# Shaping a minibinder for a Roseomonas protein

How can a small protein cover a surface where aromatic and aliphatic side chains lie among charges and exposed backbone? Burying nonpolar groups is generally favorable, but every polar group buried with them needs a partner to replace the water it loses. That is the problem posed by this site on a Roseomonas protein annotated as a twin-arginine translocation pathway signal, of which the sequence here may be a single domain.

Target: MAATLFTAEASWAAEARNLRPRTLVVLAKLARDIYPHDRIPDRLYASAVLSYDDKAGKDAALRTLLEEGVDRLDADSRIRYGGNDYLSLNWERDRLPLLYGIERTPFFQKVRADLVVAFYNQQDVWTKLGYEGSSAEYGGYINRGFNDIDWLPSA

Starting binder: MKRRKNELMDLTEEEFKKVYEAHKENIRKRKKEKGEPVDEKEVEEEARRIVRLIKREMEEYNQ

Predicted structure:
Amino acid sequence: MAATLFTAEASWAAEARNLRPRTLVVLAKLARDIYPHDRIPDRLYASAVLSYDDKAGKDAALRTLLEEGVDRLDADSRIRYGGNDYLSLNWERDRLPLLYGIERTPFFQKVRADLVVAFYNQQDVWTKLGYEGSSAEYGGYINRGFNDIDWLPSA
Amino acid sequence: MKRRKNELMDLTEEEFKKVYEAHKENIRKRKKEKGEPVDEKEVEEEARRIVRLIKREMEEYNQ
């Protein structure tokens, strides 16, 4: 009943040397489910997780955490959804319960913490969210929300 | 208590601070690569704009 073999067909992940290519694809999908933005293409979520392959080559504990975490997520999915793994679930509303079920695990906490920086610290991401740099034509729009983040530290 | 569309994306203040600090460092790096002066007030203003955009997008997603 798997909808597809996306991991086998994901060319961007095929060059992985230390993690299974499927693991990178799952991590990229997970990144989108944690930090969803309809206007952000998949390639920017893939970019956010690409460094995990090199890191897993240098850190066996990280490699184990990621590979076992992905296996656990897929196993939970197959139990809940009649043998269908995480990537085969086409609807966010079906995938989110699986993520809520693992959200306190070391795997999920590690990936969430890494991704909040790795994903949002990409210039292409902030450009697609509407950031154009310091521009007078965006001054009114950009300045509208500064008061609700006054708690951010200043040098 | 009613569950919103996606509660995983709700960043804590600590997480927003991490994003803010990482963006400041990225902005400094980009300015140095372009040979531009690094004005800390400008860096802070740019990073705050990025954080604001992220917060807005997350709020809109859950509406």
């Amino acid at each position: 009943m798997a909808a597809t073999l996306f991991t086998a067909e994901a060319s961007w992940a095929a060059e992985a040397r230390n993690l299974r290519p499927r693991t990178l694809v799952v991590l990229a999908k997970l990144a989108r489910d944690i930090y969803p933005h309809d206007r952000i293409p998949d390639r920017l979520y893939a970019s956010a997780v690409l460094s995990y392959d090199d890191k897993a080559g240098k850190d066996a504990a990280l490699r184990t955490l990621l590979e076992e975490g992905v296996d656990r997520l897929d196993a939970d999915s197959r139990i809940r959804y009649g043998g269908n793994d995480y990537l085969s679930l086409n609807w966010e509303r079906d995938r989110l319960p699986l993520l809520y079920g693992i959200e306190r695990t070391p795997f999920f906490q590690k990936v969430r913490a890494d991704l909040v920086v790795a994903f949002y610290n990409q210039q292409d991401v902030w450009t697609k969210l509407g950031y154009e740099g310091s521009s007078a034509e965006y001054g009114g729009y950009i300045n509208r929300g500064f008061n609700d983040i006054d708690w951010l530290p200043s040098a | 208590m009613k569950r919103r569309k996606n509660e995983l994306m709700d960043l804590t203040e600590e997480e927003f601070k991490k994003v803010y600090e990482a963006h400041k460092e990225n902005i400094r790096k980009r300015k140095k690569e372009k040979g531009e002066p690094v004005d800390e007030k400008e860096v802070e203003e740019e990073a705050r704009r990025i954080v604001r955009l992220i917060k807005r997008e997350m709020e809109e997603y859950n509406q």

All structures and outcomes here are computed, and none has been confirmed by experiment.

The 63-residue binder has an N-terminal loop followed by two helices. Each step mutates the reference, meaning the best design so far, and is compared with it. Only predicted improvements are carried forward.

## Step 1: position 49

Is p.Arg49Lys predicted to help or hurt binding? Neither, and the reference stays.

In the binder's second helix, Arg49 lies against the target's Tyr131 and Ile142. Lysine keeps the positive charge but lacks the flat guanidinium group, and it finds no lasting partner. The arginine's packing apparently contributes little.

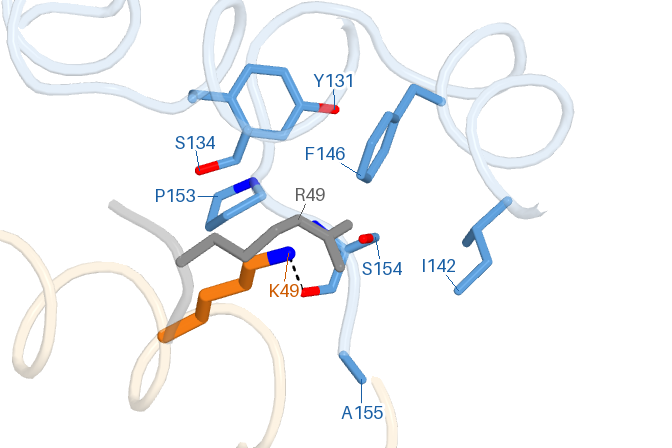
Close-up of p.Arg49Lys near target Tyr131, Ile142 and Phe146, with the old side chain gray, the new one orange and target residues blue. Dashes in these pictures mark polar contacts in a single prediction; only those that persist from model to model count as bonds in the text.

## Step 2: position 46

True or false: would p.Glu46Asp favor modelled binding? True, by a large margin, and this variant becomes the reference.

Glu46, in the second helix, hydrogen-bonds to the target's Tyr131. Aspartate, one methylene shorter, keeps that bond and also packs against the tyrosine. Elsewhere, binder Val19 reaches target Tyr120 while binder His23 lets go of it. The shorter acid may let the helix sit more snugly, though such modest contact changes hardly explain the size of the gain.

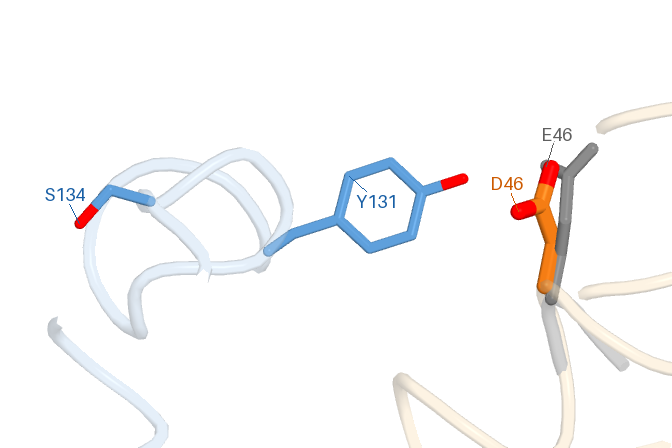
The p.Glu46Asp mutation beside target Tyr131 and Ser134.

## Step 3: position 7

In which direction does p.Glu7Pro shift predicted affinity? Sharply downward, so it is discarded.

Glu7, in the N-terminal loop, rests on the target's Tyr100 and hydrogen-bonds to it through the binder's backbone. Proline does neither, and neighboring Leu8 loses touch with target Ile34 and Leu96. Proline has no amide hydrogen and restricts backbone angles, so it probably prevents the loop from taking the shape this surface requires.

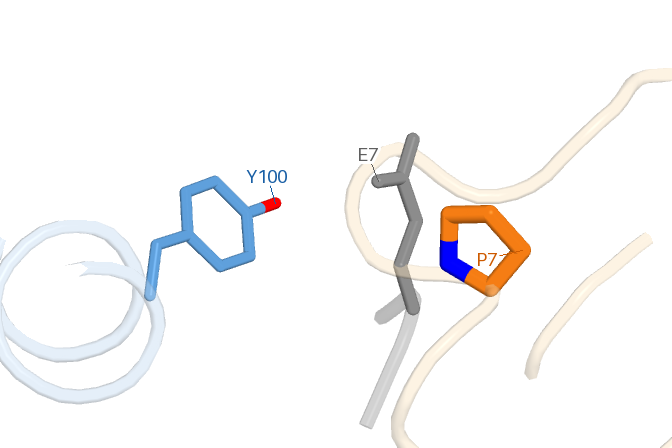
The p.Glu7Pro mutation with target Tyr100.

## Step 4: position 56

Would the p.Arg56Tyr variant be expected to bind better or worse than the reference? Worse in the model, and it is dropped.

Arg56, in the second helix, sits near the target's Arg39, a pairing of like charges. Tyrosine removes that pairing and packs on target Arg144. However, binder Met58 loses contact with target Tyr35 and His37, and binder Glu44 loses its hydrogen bond to the backbone of target Ala155. Those losses may outweigh any relief from repulsion.

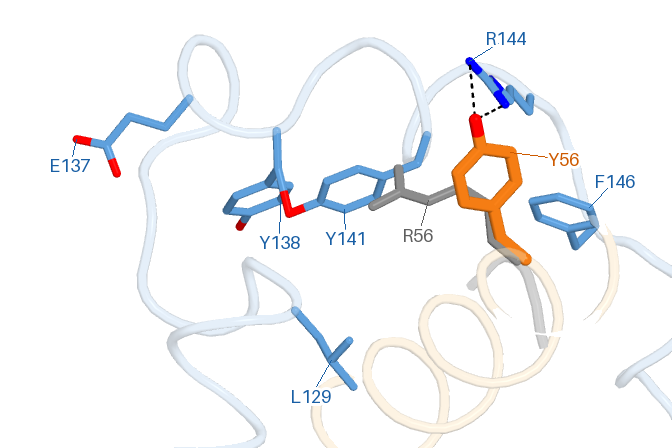
The p.Arg56Tyr mutation among target Leu129, Tyr141 and Arg144.

## Step 5: position 23

Does p.His23Phe help or hurt in the model? It helps, and the variant becomes the reference.

His23, in the first helix, touches the target's Trp126 and Tyr131. Phenylalanine keeps Trp126 and trades Tyr131 for target Tyr120 and Asn121. A nonpolar ring plausibly suits this aromatic patch because it is cheaper to remove from water than an imidazole. Binder Lys18 also gains contacts with target Val117 and the backbone of Ala113.

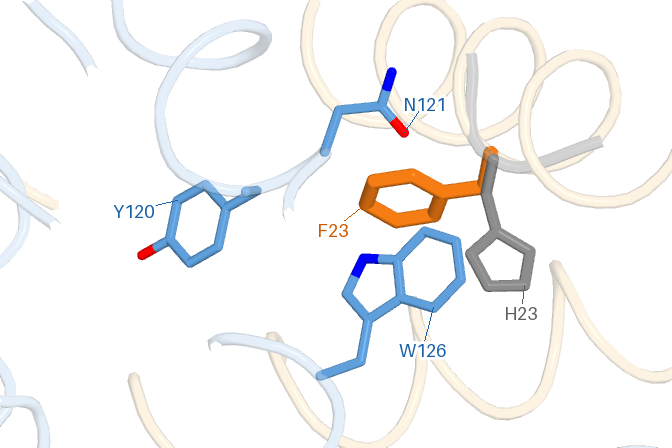
The p.His23Phe mutation with target Tyr120, Asn121 and Trp126, the old binder overlaid on the new pose.

## Step 6: position 8

True or false: is p.Leu8Phe expected to favor binding? False; predicted binding is essentially unaffected, and leucine stays.

Leu8 of the loop nestles among the target's Ile34, Leu99, Tyr100, Glu103 and Phe108, with its backbone hydrogen-bonded to target Arg112. Phenylalanine preserves all this and adds target Leu96, while binder Asn6 loses Leu96 and target Glu92. This largely hydrophobic pocket seems to accept extra bulk without rewarding it.

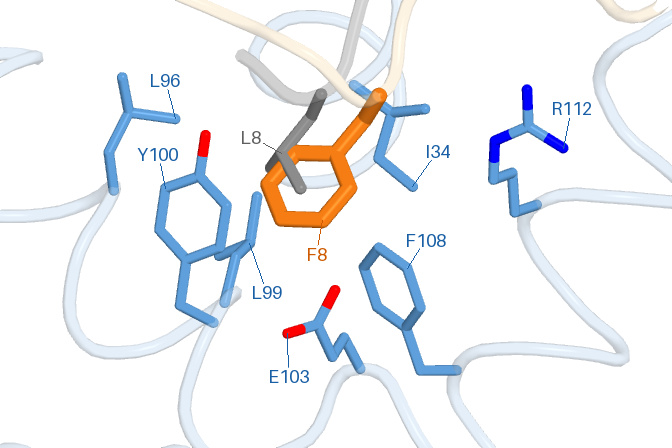
The p.Leu8Phe mutation surrounded by target Ile34, Leu96, Leu99, Tyr100 and Phe108.

## Step 7: positions 6 and 46

Which way does p.Asn6Asp/p.Asp46Asn move computed affinity? Downward, so neither mutation is kept.

Asn6 in the loop hydrogen-bonds to the target's Glu92 and Asp33 backbone and packs on Pro36 and Leu96. Aspartate, whose side chain cannot donate such bonds, turns to target Tyr100, which binder Glu7 abandons. In the current reference, Asp46 hydrogen-bonds to target Ser134 and Ser135, whereas asparagine engages target Tyr131 instead. Both polar networks change, so the cost cannot be assigned to either mutation.

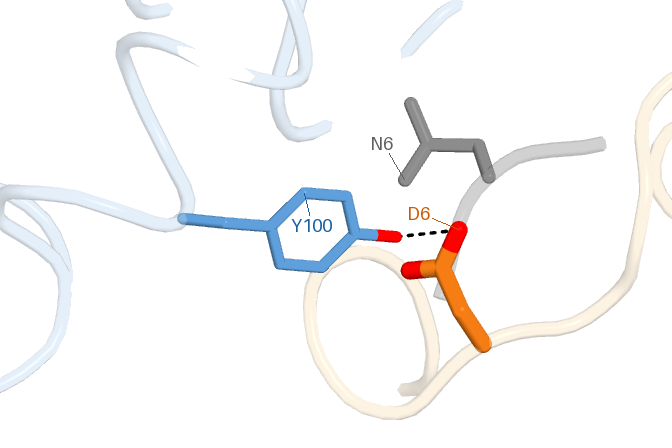
The p.Asn6Asp mutation near target Tyr100, the old binder overlaid on the new pose.

## Step 8: positions 13 and 39

Is the p.Glu13Leu/p.Asp39Arg variant predicted to bind better or worse than the reference? About the same, and it is not kept.

Position 13, in the first helix, only grazes the target's Trp151 as either glutamate or leucine. Binder position 39, in the loop between the helices, has no persistent partner with either charge. Both probably lie too far from the interface for their chemistry to matter much.

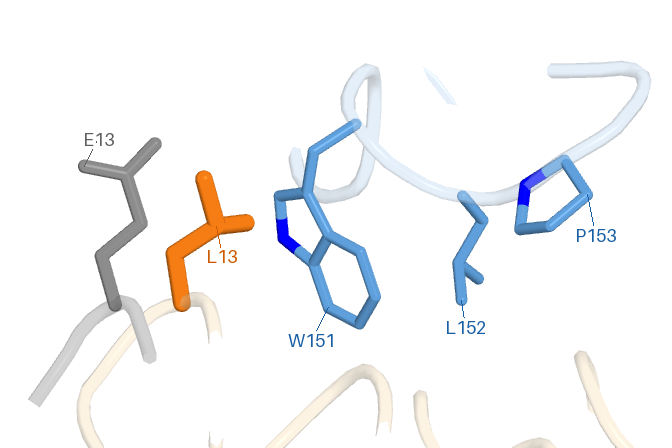
The p.Glu13Leu mutation near target Trp151, Leu152 and Pro153.

## Step 9: positions 7 and 23

Should p.Glu7Lys/p.Phe23Lys help or hurt modelled binding? It hurts greatly, and the reference stands.

Lys7 preserves the loop's packing and backbone hydrogen bond with the target's Tyr100. Lys23 leaves target Tyr120 and Asn121 and lies against Trp126 and Tyr131, while binder Lys18 loses target Ala113 and Val117. Replacing a ring with a charge in the aromatic patch is the likelier cause, but the paired mutations leave that unproven.

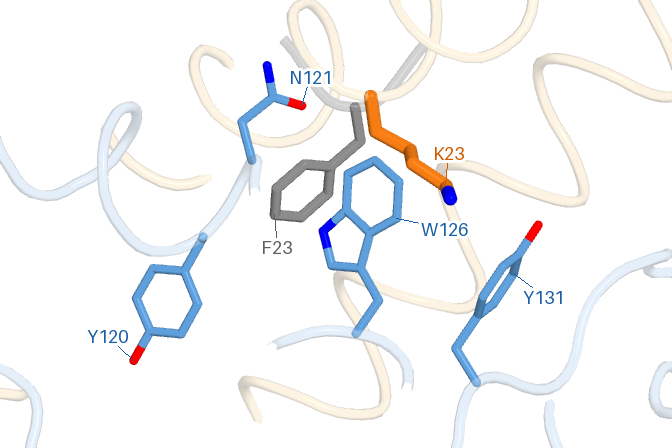
The p.Phe23Lys mutation among target Tyr120, Asn121, Trp126 and Tyr131.

## Step 10: position 7

True or false: does p.Glu7Phe favor binding in the model? False; predicted binding barely changes, so glutamate remains.

Like glutamate, phenylalanine rests on the target's Tyr100 and keeps the backbone hydrogen bond. An acid and an aromatic ring serve about equally, while proline fares badly, which suggests that this loop position matters mainly for its backbone.

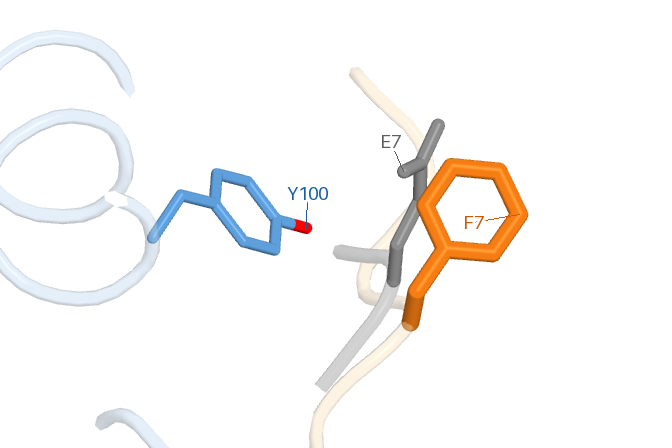
The p.Glu7Phe mutation against target Tyr100.

## Step 11: position 15

In which direction is p.Glu15Asp expected to shift affinity? Neither; computed affinity holds about level, and the reference stays.

Glu15, in the first helix, forms a salt bridge with the target's Arg112. Aspartate keeps the bridge and adds packing on target Val116, but the backbones of binder Leu8 and Asp10 lose their hydrogen bonds to Arg112. Either acid can reach the arginine, and the other changes may cancel.

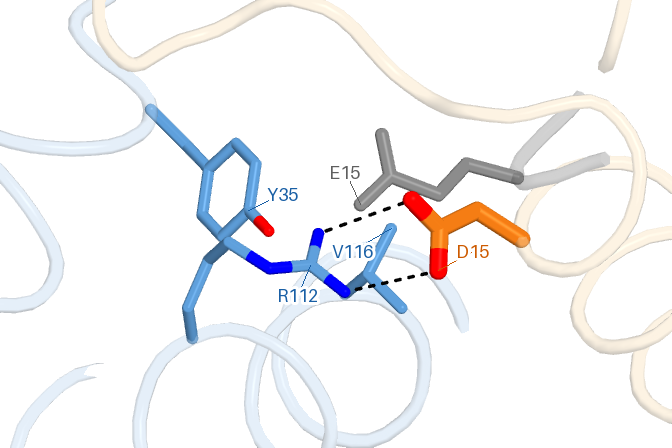
The p.Glu15Asp mutation with target Tyr35, Arg112 and Val116.

## Step 12: positions 9 and 19

Would p.Met9Phe/p.Val19Leu be expected to bind better or worse than the reference? Better in the model, and both mutations enter the new reference.

Met9 in the loop touches the target's Pro36 and makes a backbone hydrogen bond with target Ile34. Phenylalanine gives up that bond but spreads across target Tyr35, Pro36 and His37. In the first helix, Val19 contacts target Val116 and Val117, and the longer leucine also reaches Tyr120. Wider nonpolar coverage plausibly explains the gain, though neither mutation is tested alone.

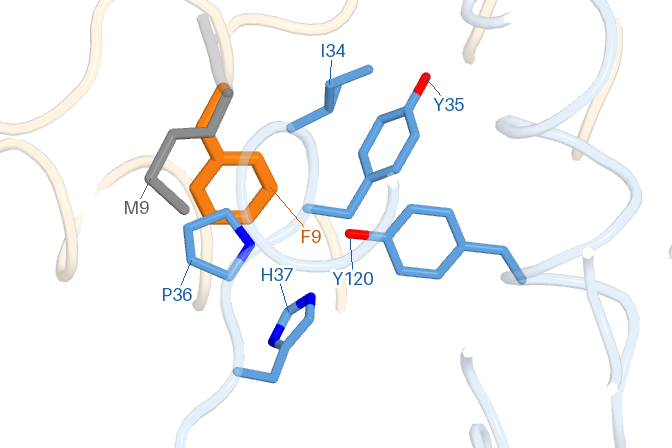
The p.Met9Phe mutation beside target Tyr35, Pro36 and His37.

## Step 13: position 42

Is p.Glu42Gln predicted to help or hurt? Neither, so it is left behind.

Glu42, early in the second helix, hydrogen-bonds to the target's Ser134. Neutral glutamine merely brushes that serine and target Ser135. The bond appears dispensable, perhaps because water readily replaces it.

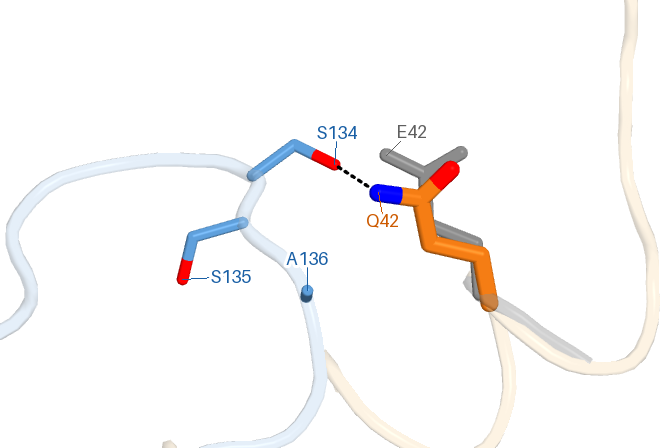
The p.Glu42Gln mutation near target Ser134, Ser135 and Ala136.

## Step 14: position 52

True or false: should p.Arg52Glu favor computed binding? False; the prediction is about the same, and arginine stays.

At this second-helix position, arginine and glutamate both lean on the target's Phe146 and Ile149. Since reversing the charge changes so little, the contact probably relies on the hydrocarbon stem that both side chains share.

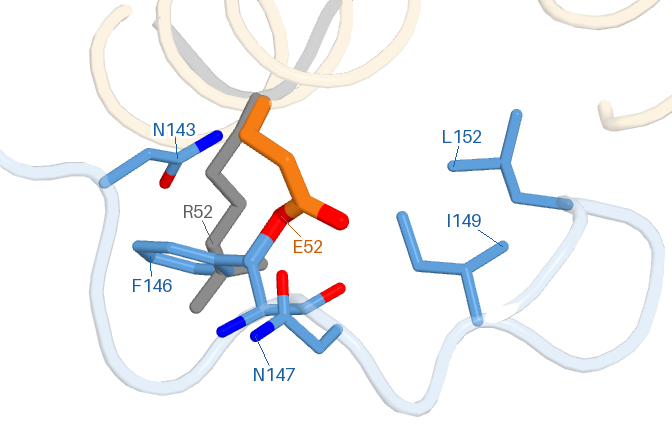
The p.Arg52Glu mutation next to target Phe146 and Ile149.

## Step 15: positions 42 and 61

Which way does p.Glu42Ser/p.Tyr61Ile shift predicted affinity? Downward, and both mutations are set aside.

Ser42 loses the hydrogen bond to the target's Ser134. Near the binder's C-terminus, Tyr61 packs on target Pro36 and Glu92 and hydrogen-bonds to the latter. Isoleucine, with no hydroxyl, touches Pro36 and target His37 instead. Binder Asn6 also loses target Asp33, Glu92 and Leu96. Step 13 shows that the Ser134 bond can go at little predicted cost, which points toward the tyrosine without isolating it.

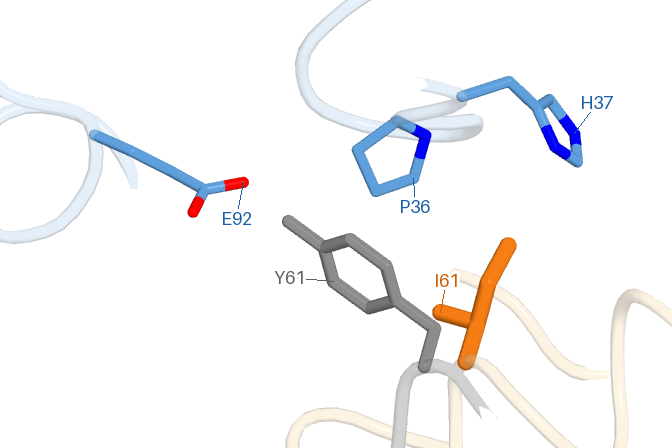
The p.Tyr61Ile mutation with target Pro36, His37 and Glu92.

## Step 16: position 49

Is the p.Arg49Met variant expected to bind better or worse than the reference? Neither in the model, and the reference is unchanged.

Arg49 now packs on the target's Tyr131 and Phe146 and hydrogen-bonds to the backbone of target Gly133. Methionine cannot donate that bond and only skims the rings. As with lysine, giving up the arginine's contacts appears to cost little.

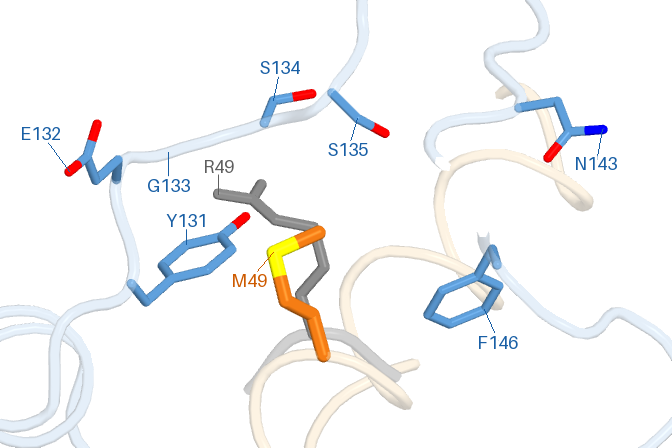
The p.Arg49Met mutation near target Tyr131, Gly133 and Phe146.

## Step 17: positions 16 and 23

Does p.Phe16Leu/p.Phe23Leu help or hurt predicted binding? Neither, and both phenylalanines remain.

In the first helix, Leu16 packs on the target's Trp151 as phenylalanine does. Leu23 keeps target Asn121 and Trp126 but misses Tyr120, and binder Leu19 loses target Val116 and Val117. Unless the mutations offset each other, both positions seem able to manage with a nonpolar side chain that is not aromatic.

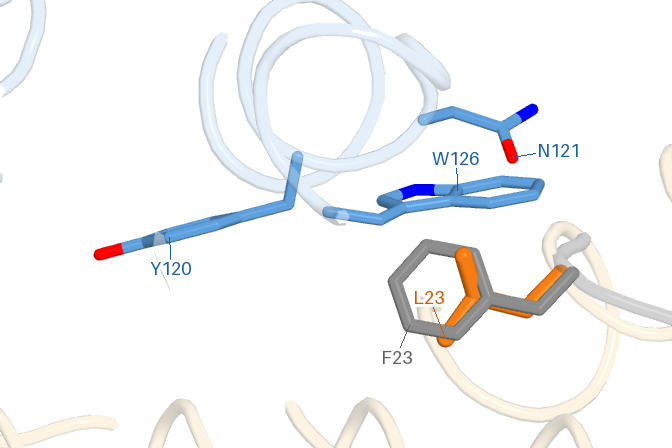
The p.Phe23Leu mutation with target Tyr120, Asn121 and Trp126.

## Step 18: position 23

True or false: would p.Phe23Trp favor modelled binding? False; it is predicted to disfavor binding strongly and is discarded.

Tryptophan retains the packing on the target's Tyr120, Asn121 and Trp126 and adds a hydrogen bond to the Tyr120 backbone. These contacts do not explain the drop. Since phenylalanine and leucine are accommodated, the larger indole may fit only with strain.

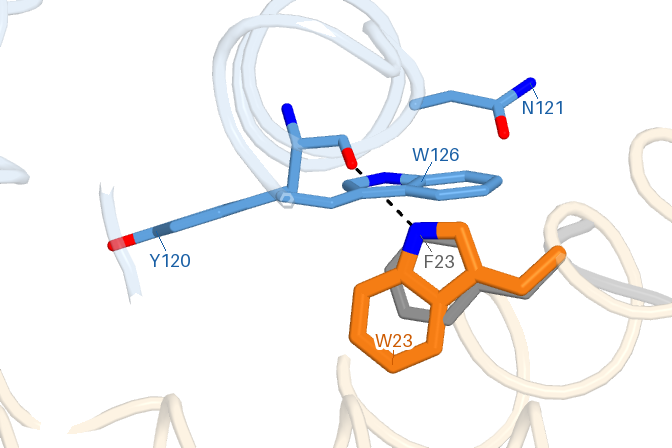
The p.Phe23Trp mutation among target Tyr120, Asn121 and Trp126.

## What this target wants from a binder

The best design comes from step 12. It carries p.Met9Phe/p.Val19Leu/p.His23Phe/p.Glu46Asp and is predicted to bind far better than the starting binder, with a confidently modelled interface.

Final binder: MKRRKNELFDLTEEEFKKLYEAFKENIRKRKKEKGEPVDEKEVEEDARRIVRLIKREMEEYNQ

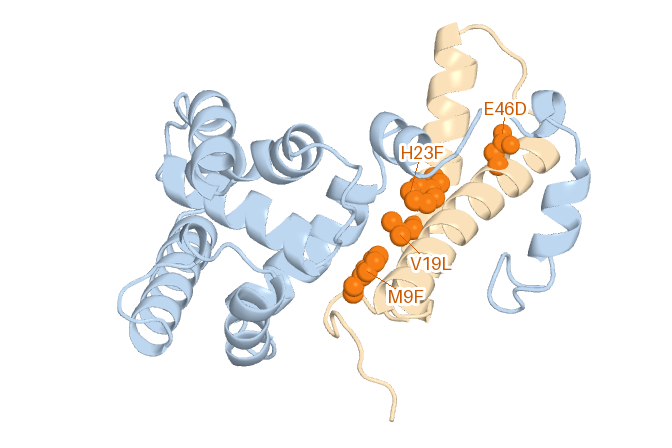
The whole final complex, with the target pale blue, the binder pale orange and side chains that differ from the start as orange spheres.

In the binder's loop, the predictions favor a backbone at position 7 that can hydrogen-bond to target Tyr100, and leucine or phenylalanine at position 8 for the pocket around target Ile34, Leu99 and Phe108. Phe9 over target Tyr35, Pro36 and His37 is favored jointly with Leu19 on target Val116, Val117 and Tyr120.

Along the first helix, they favor a medium-sized nonpolar side chain at position 23 against target Trp126, with phenylalanine the best supported. Either acid at position 15 pairs with target Arg112. In the second helix, they favor the short acid Asp46 beside target Tyr131, Ser134 and Ser135. Keeping binder Asn6 and Tyr61 as hydrogen-bond donors to target Glu92 also looks prudent, although that evidence comes from paired mutations.

Binder positions 13, 16, 39, 49 and 52 tolerate the replacements tried, as position 42 does glutamine. The predictions argue against proline at 7, tyrosine at 56, and tryptophan or probably lysine at 23. Overall, they favor side chains sized to their patch of the target, since an added contact or hydrogen bond does not by itself bring a predicted gain.